The binder, a nanobody, covered a surface of a HotDog ACOT-type domain-containing protein made up of helical segments, a neighbouring strand and the adjoining loops. All structures described here, and all gains and losses in binding, were computed estimates rather than measurements.

Target sequence: MPEQWYEPQLISTHICKTKDVGTHGNLFGGVMLAWLDEAGAALAAQVADTGRVVTRHISDISFTAPSRPGQIIKIYGKVIQIGTTSVKIAIEARRHSVYNGTQKSICQCVMTFVRIDGDGEPVPIAPHVHNKIKKEK

Starting nanobody: EVQLVESGGGLVQPGGSLRLSCAASGGTSSYYVSGWFRQAPGKEREFVAAILVRSGITAYADSVKGRFTISADNSKNTAYLQMNSLKPEDTAVYYCAKLDRSLQYDWGQGTLVTVSS

The predicted pose of the binder on its target:
């Protein structure tokens, strides 16, 4: 029984690069939004056993600290709800210190992904996905 | 070589409105994200707004939420920032950026917005 649905799961790790910060030395929030969206979509696809998910909604995003080139950013996700056609995921970006392993939250949101068919229409999340989540609880 | 050109900056009185535009030229990349940040003199860069251009999902900094609206016209590769109820604290150079799915980043030269009596 995988434990990743009860605890935040590390989805991706990024190094903030010079290209990610523009001319002013801090991580551009649009790059962060792209990282959060991609990480959330990957987790949603993995949980729902399908590659056909789209982002439907992002909750209020909290940006709590800037990021600079060279800093390590880890994106964590946790499934918080499975609906009829959707997966809701709490996502958090943390700045990771290589010196002592501590982390600071720098961005948080809740994202909703919808399973779709080949025509882009919402389709039900497969019943076996709901059974996986019940086992995790 | 894609270039982003911001326009629509200028001098406006408090409570006024401006609409910034960010057009891409020199390419037809399908962008994933368009966004805006700003920098006031002597201050660090501040995120303003971003949009996932195909889904229309948006994010805003708390300082502008409810006053600013980001949008995109994908047929013109143009992002817009509608700025309402402007305050002197909104005075800054506004920069746009666009990101494709390969995480290639294009950004503009900036447009000055001054909010002053």

Numbering runs sequentially along each chain and follows no antibody scheme. Residues belong to the binder unless marked as the target's. CDR1 initially lay against the helix spanning target G30 to E38, CDR2 reached the strand at target T55 to I58, and CDR3 and the framework covered target F28 and its surroundings. Each candidate was built on, and compared with, the best design so far, termed the incumbent.

## Candidate 1

V33I, I57S and A97W were introduced together. V33 in CDR1 had rested on target G30, I57 in CDR2 on target T55 through I58, and A97 in CDR3 on target F28. With these substitutions, predicted binding became much better, and the candidate became the incumbent.

I33 met target L33 and A34, while W97 covered target G29 and G30, where the absence of side chains plausibly left room for an indole. S57 kept contact with target I58 and hydrogen-bonded to the backbone of target T55 and R56. Nearby, L52 gained packing on target T55 and I58, and S55 bonded to the target T55 backbone. No single substitution could be credited.

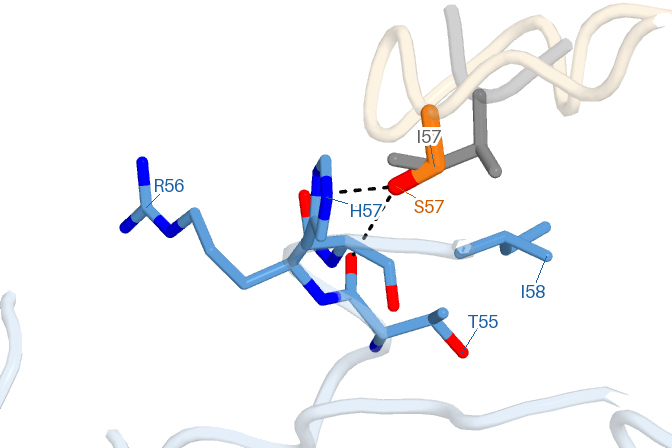
I57S beside target T55, R56, H57 and I58, with the old side chain gray, the new one orange and target residues blue. In every panel, a dashed line is a polar contact in that particular model; the discussion ignores those that don't recur across predictions.

## Candidate 2

S55Q replaced the CDR2 serine that hydrogen-bonded to the target T55 backbone. Relative to the incumbent, it was predicted to be detrimental to binding.

Q55 only grazed target V54 and T55. W97 gained contact with target F28, but Y105 lost its packing on target G30 and its bonds to the backbone of target G30 and V31. The longer side chain may have disturbed the seating of the binder.

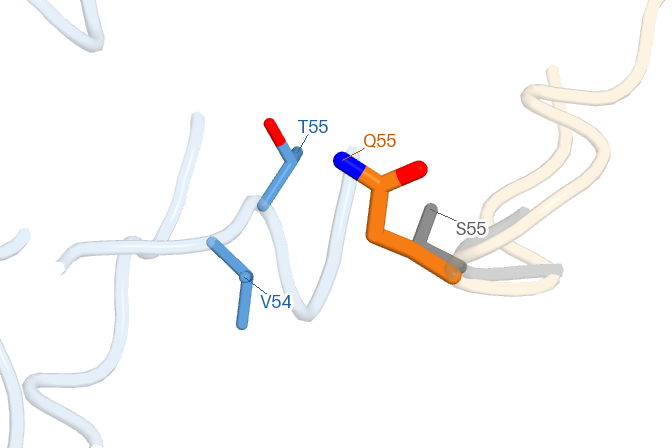
S55Q with target V54 and T55.

## Candidate 3

Y32L, I33V and S57V were combined. Y32 had packed against target A34 and hydrogen-bonded to target D37, I33 had touched target L33 and A34, and S57 had bonded to the strand backbone. All told, this variant was expected to bind much more weakly.

L32, lacking a hydroxyl for the aspartate, kept no stable contact, and V33 fell back to target G30. V57 lay along target T55 through I58, while L52 and S55 lost their contacts with target T55. A weakened CDR1 was a plausible cause, although the substitutions were not separated.

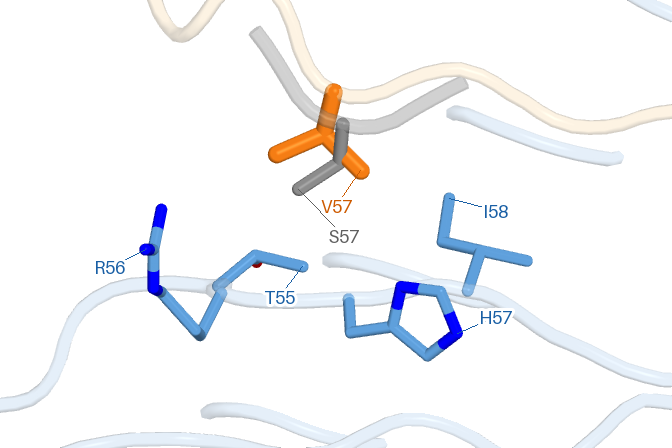
S57V with target T55, R56, H57 and I58.

## Candidate 4

L52R altered a CDR2 leucine that lay against target T55 and I58. Judged against the incumbent, the variant's modelled hold was far looser.

No reliable pose emerged, so no new contacts could be assigned. A long, charged side chain was probably ill suited to this largely nonpolar contact.

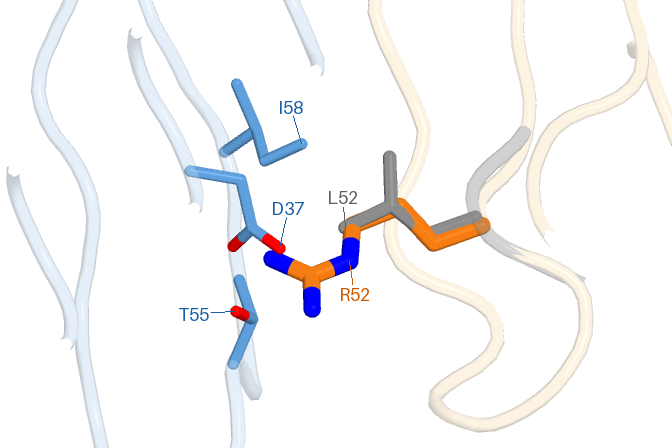
L52R, laid onto the earlier design's pose, with target D37, T55 and I58.

## Candidate 5

This candidate carried S55L, A59N and Y105S. S55 had bonded to target T55, A59 had touched target I58 and I61, and Y105 had both packed against and bonded to target G30 and V31. The mutant was predicted to bind far less avidly than the incumbent.

It could not be placed with confidence. Removing the aromatic ring at 105 or putting an amide against the target's isoleucines could each have contributed.

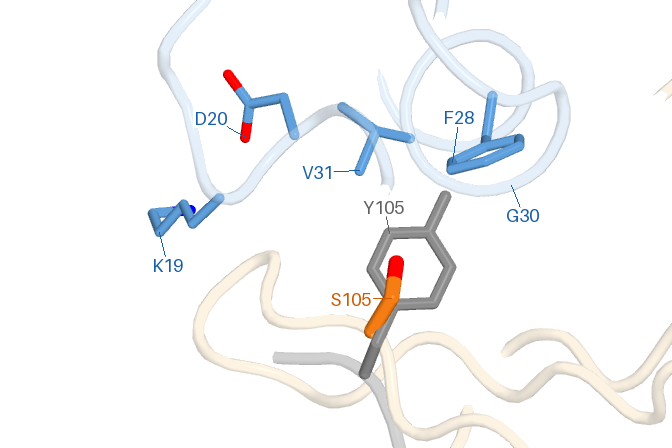
Y105S, laid onto the earlier design's pose, with target K19, D20, F28, G30 and V31.

## Candidate 6

I33V, V53P and S57I were made together. I33 had met target L33 and A34, V53 had no stable contact, and S57 had bonded to the backbone of target T55 and R56. For this variant, the computed interface bound much worse.

V33 only brushed target G30 and L33, P53 stayed out of contact, and I57 lay on target T55, R56 and I58. L52 and S55 lost their strand contacts, and D62 approached the like-charged target D60. Proline may have reshaped CDR2, and valine again covered the helix less well.

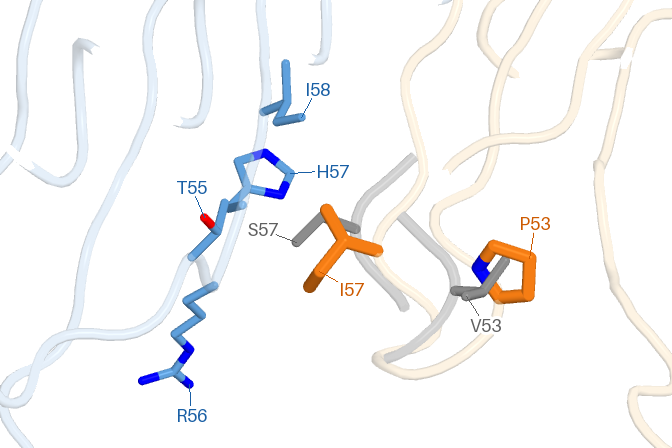
S57I and V53P with target T55, R56, H57 and I58.

## Candidate 7

I33Q, L99F and Y105D all affected the helix contact, where I33 had met target L33 and A34, and L99 and Y105 had covered target G30 and V31. Here, predicted binding became much worse.

The model gave no dependable pose. Polar or charged groups at 33 and 105 probably matched this nonpolar patch poorly, and phenylalanine may have crowded it.

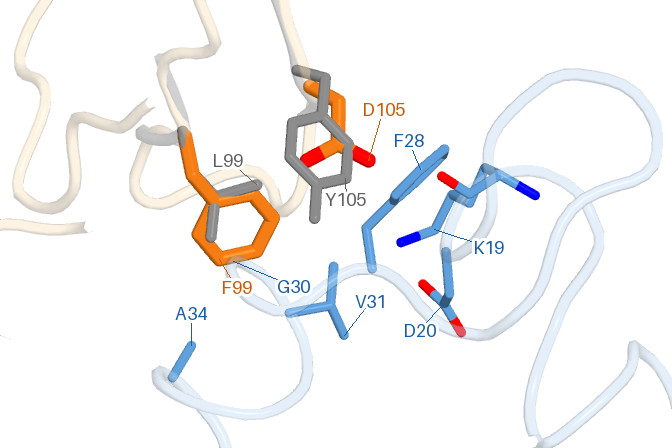
Y105D and L99F, laid onto the earlier design's pose, with target K19, D20, F28, G30, V31 and A34.

## Candidate 8

W97N removed the indole covering target G29 and G30. It was predicted to be strongly detrimental relative to the incumbent.

N97 touched target F28 instead, and Y105 traded its bonds to target G30 and V31 for bonds to the backbone of target K19 and V21. The small amide apparently could not fill the space over the glycines, which suggested that tryptophan had contributed to the gain in candidate 1.

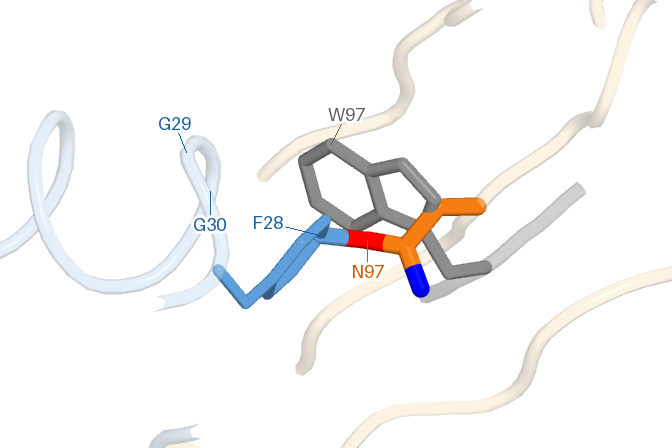
W97N with target F28, G29 and G30.

## Candidate 9

S55L, now alone, replaced the serine bonded to the target T55 backbone. All told, the variant was expected to bind more weakly.

L55 packed against target V54 and T55, but Y105 lost the same contacts as with S55Q. Since polar and nonpolar replacements behaved alike, added bulk was a likely cause.

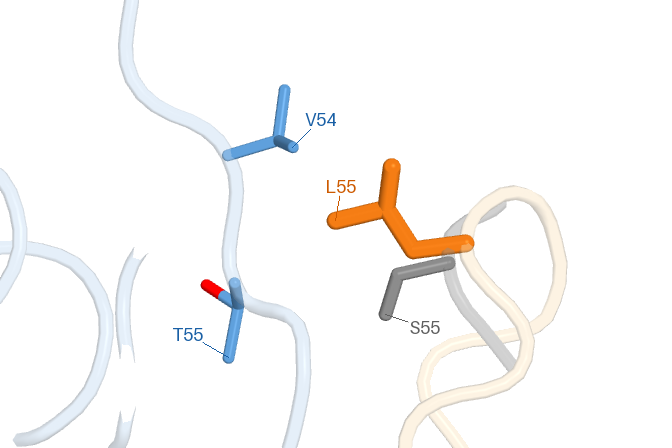
S55L with target V54 and T55.

## Candidate 10

Y32I replaced the tyrosine that touched target A34 and bonded to target D37. Against the incumbent, its modelled hold was far looser.

No trustworthy pose was obtained. Isoleucine, like leucine in candidate 3, offered neither a ring nor a hydroxyl, and one or both were probably needed.

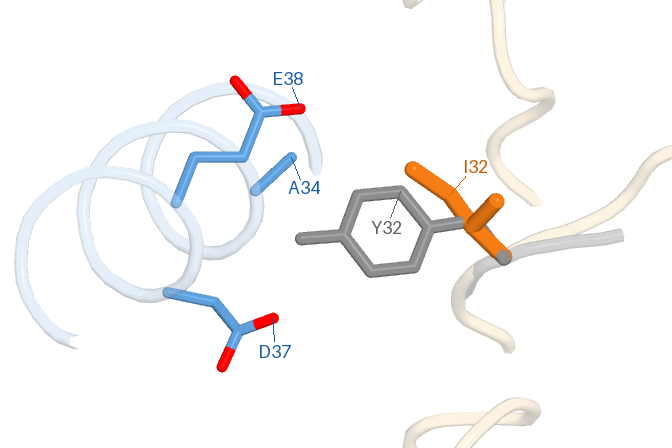
Y32I with target A34, D37 and E38.

## Candidate 11

L52F, T58H and L99P were combined. L52 had rested on target T55 and I58, T58 had grazed target I58, and L99 had covered target G30 and V31. The mutant was predicted to bind much less avidly.

Its placement was uncertain. Larger rings may have crowded the strand contact, or proline may have distorted CDR3.

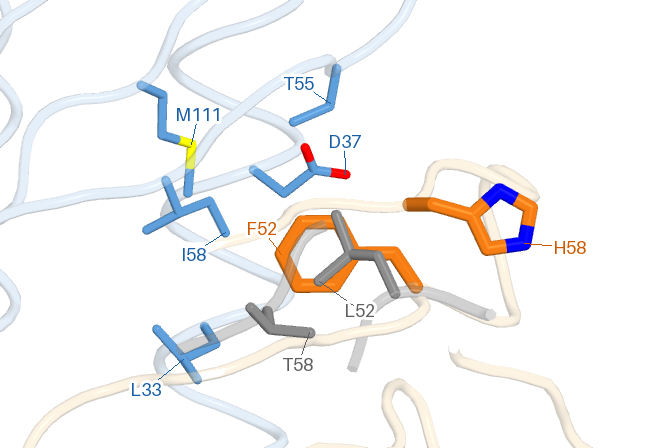
L52F and T58H with target L33, D37, T55, I58 and M111.

## Candidate 12

L103V shortened a CDR3 residue in only light contact with target K19, A34 and W35. For this variant, the computed interface bound far worse.

V103 made no lasting contact, and the pose shifted. W97 reached target L33, but Y32 lost its bond to target D37, I33 left target A34, and S55 released target T55. The leucine's slight contacts did not explain so large an effect; it may have supported the loop's shape.

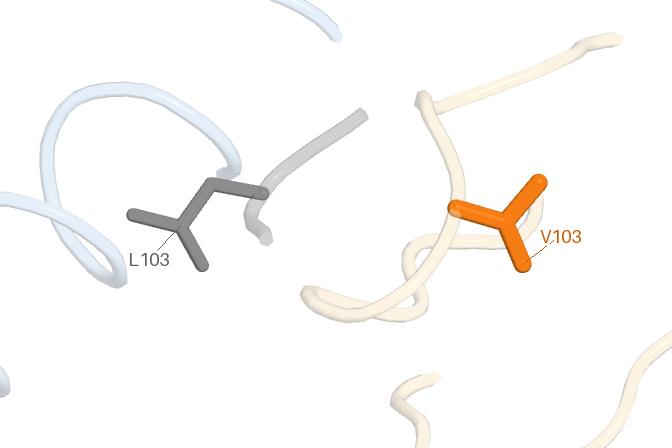
L103V, with the old binder laid onto the new pose and no target residue near enough to be drawn.

## Candidate 13

S57V, now alone, replaced the serine that touched target I58 and bonded to the backbone of target T55 and R56. With this substitution, predicted binding improved, and the candidate became the incumbent.

V57 packed along target T55, R56, H57 and I58. This broader contact apparently outweighed the loss of hydrogen bonds from both S57 and S55. The result also pointed to the CDR1 substitutions as the likely liability in candidate 3.

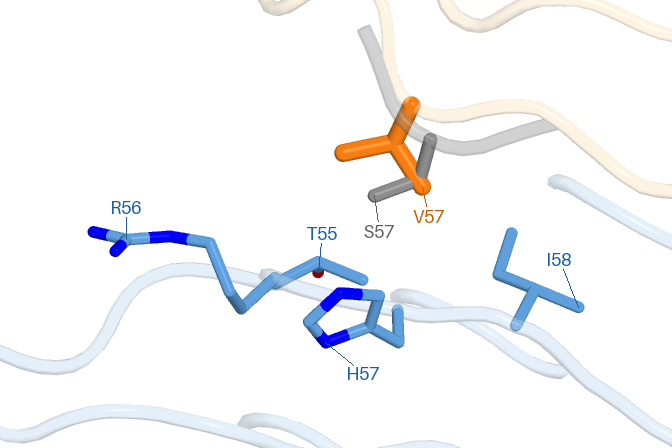
S57V with target T55, R56, H57 and I58.

## Candidate 14

W97K, L99T and S102T all lay in CDR3. W97 had covered target G30, L99 had met target G30 and V31, and S102 had no stable contact. The set was predicted to be strongly detrimental relative to the new incumbent.

No convincing pose was found. Replacing hydrophobic groups with a charge and a small polar side chain probably undermined packing on the helix.

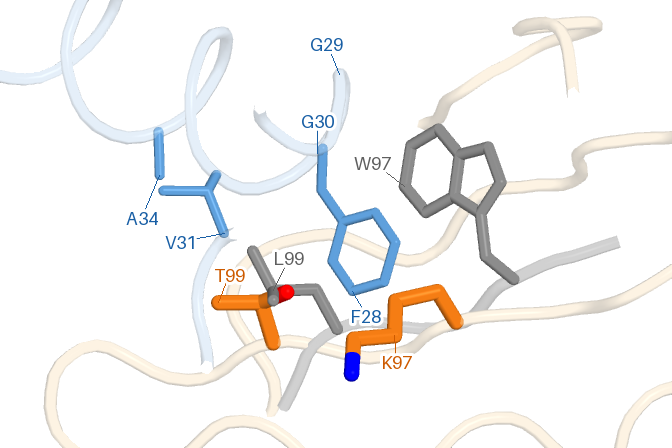
L99T and W97K with target F28, G29, G30, V31 and A34.

## Candidate 15

I33L, A50P and L52N were introduced together. I33 had met target L33 and A34, A50 had grazed target L33, and L52 had rested on target I58. All told, the variant was expected to bind much more weakly.

The leucine at 33 kept the same partners and P50 packed against target L33, but N52 made no stable contact. Lost packing at 52 or backbone strain from proline could have been responsible.

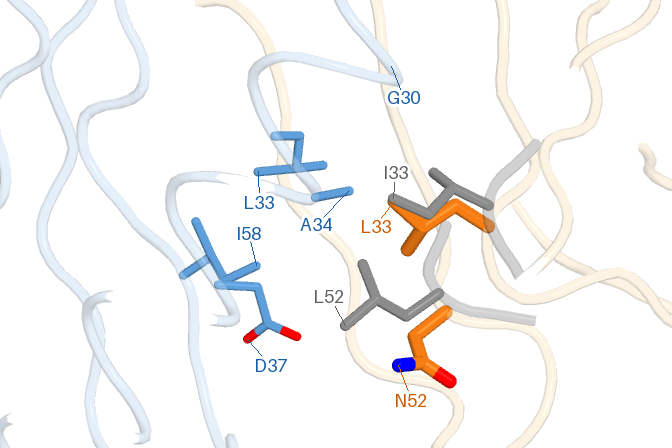
I33L and L52N with target G30, L33, A34, D37 and I58.

## Candidate 16

This candidate carried L52I, A59G and Q104W. L52 and A59 had both packed against target I58, and Q104 had grazed target K19. Judged against the incumbent, its modelled hold was much looser.

I52 touched target D37 instead, G59 only skimmed target I58 and I61, and W104 found no steady partner. Reduced coverage of target I58 was a plausible, though unisolated, cause.

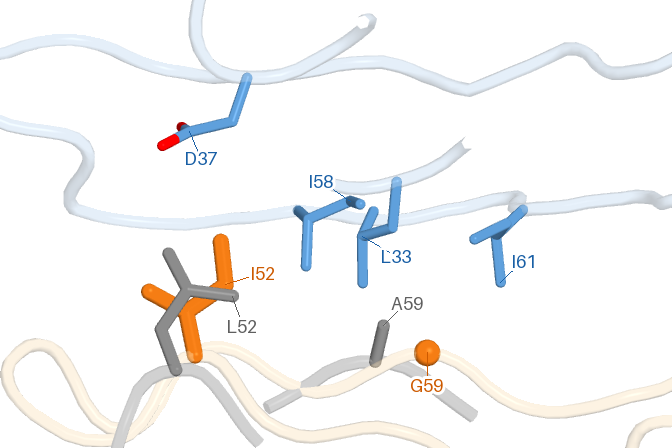
L52I and A59G with target L33, D37, I58 and I61.

## Candidate 17

Y105R replaced the tyrosine resting on target V31. The mutant was predicted to bind far less avidly than the incumbent.

R105 bonded to the backbone of target K19 and V21 and touched target F28, while W107 lost contact with target G22. The new polar contacts apparently did not compensate for the aromatic packing on target V31.

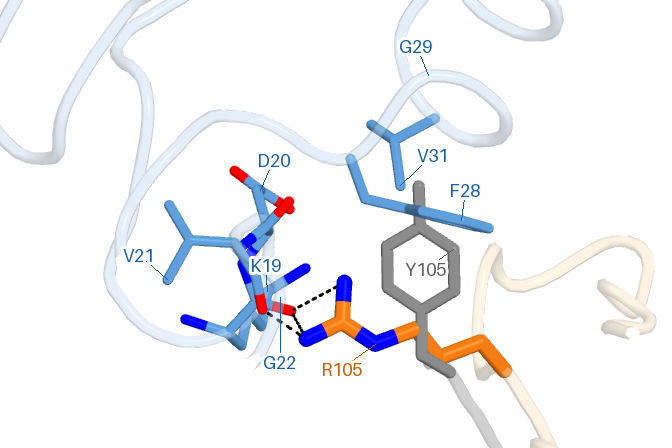
Y105R with target K19, D20, V21, G22, F28, G29 and V31.

## The resulting design

Candidate 13 was the best design overall, carrying V33I, I57V and A97W relative to the start. Its predicted binding was far better than that of the starting nanobody, and its interface was modelled with moderate confidence.

Final sequence: EVQLVESGGGLVQPGGSLRLSCAASGGTSSYYISGWFRQAPGKEREFVAAILVRSGVTAYADSVKGRFTISADNSKNTAYLQMNSLKPEDTAVYYCWKLDRSLQYDWGQGTLVTVSS

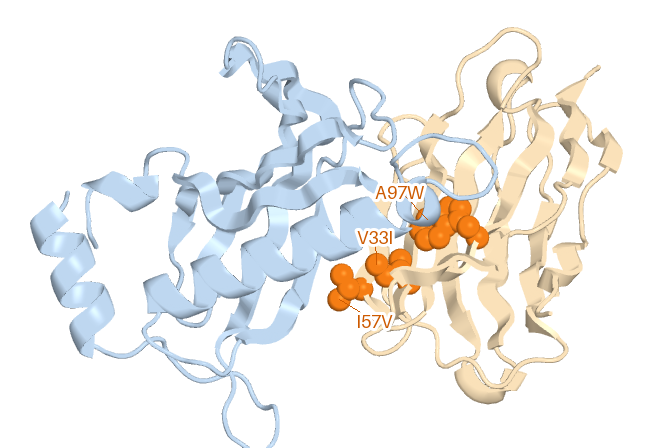
The whole final complex, with the target pale blue, the binder pale orange and side chains differing from the start as orange spheres.

On the target's helix, the predictions favored hydrophobic coverage: a bulky W97 over target G30, L99 and Y105 against target V31, and I33 against target L33 and A34, with Y32 supplying a hydrogen bond to target D37. On the strand, they favored modestly sized nonpolar side chains, with V57 along target T55 through I58 and L52 and A59 against target I58. Support for I33, A59 and L99 came only from combined substitutions. Framework residues F37, R45, F47 and W107 completed the interface on the target's loops but were never varied, nor was D62, which remained close to the like-charged target D60.

The predictions disfavored charged or small polar residues at 52, 97 and 105, aliphatic replacements for Y32, larger side chains at 55, and shortening L103 to valine. Every candidate that introduced proline also fared poorly, though always alongside other substitutions. Overall, the models favored close nonpolar packing on this surface over additional hydrogen bonds to its backbone.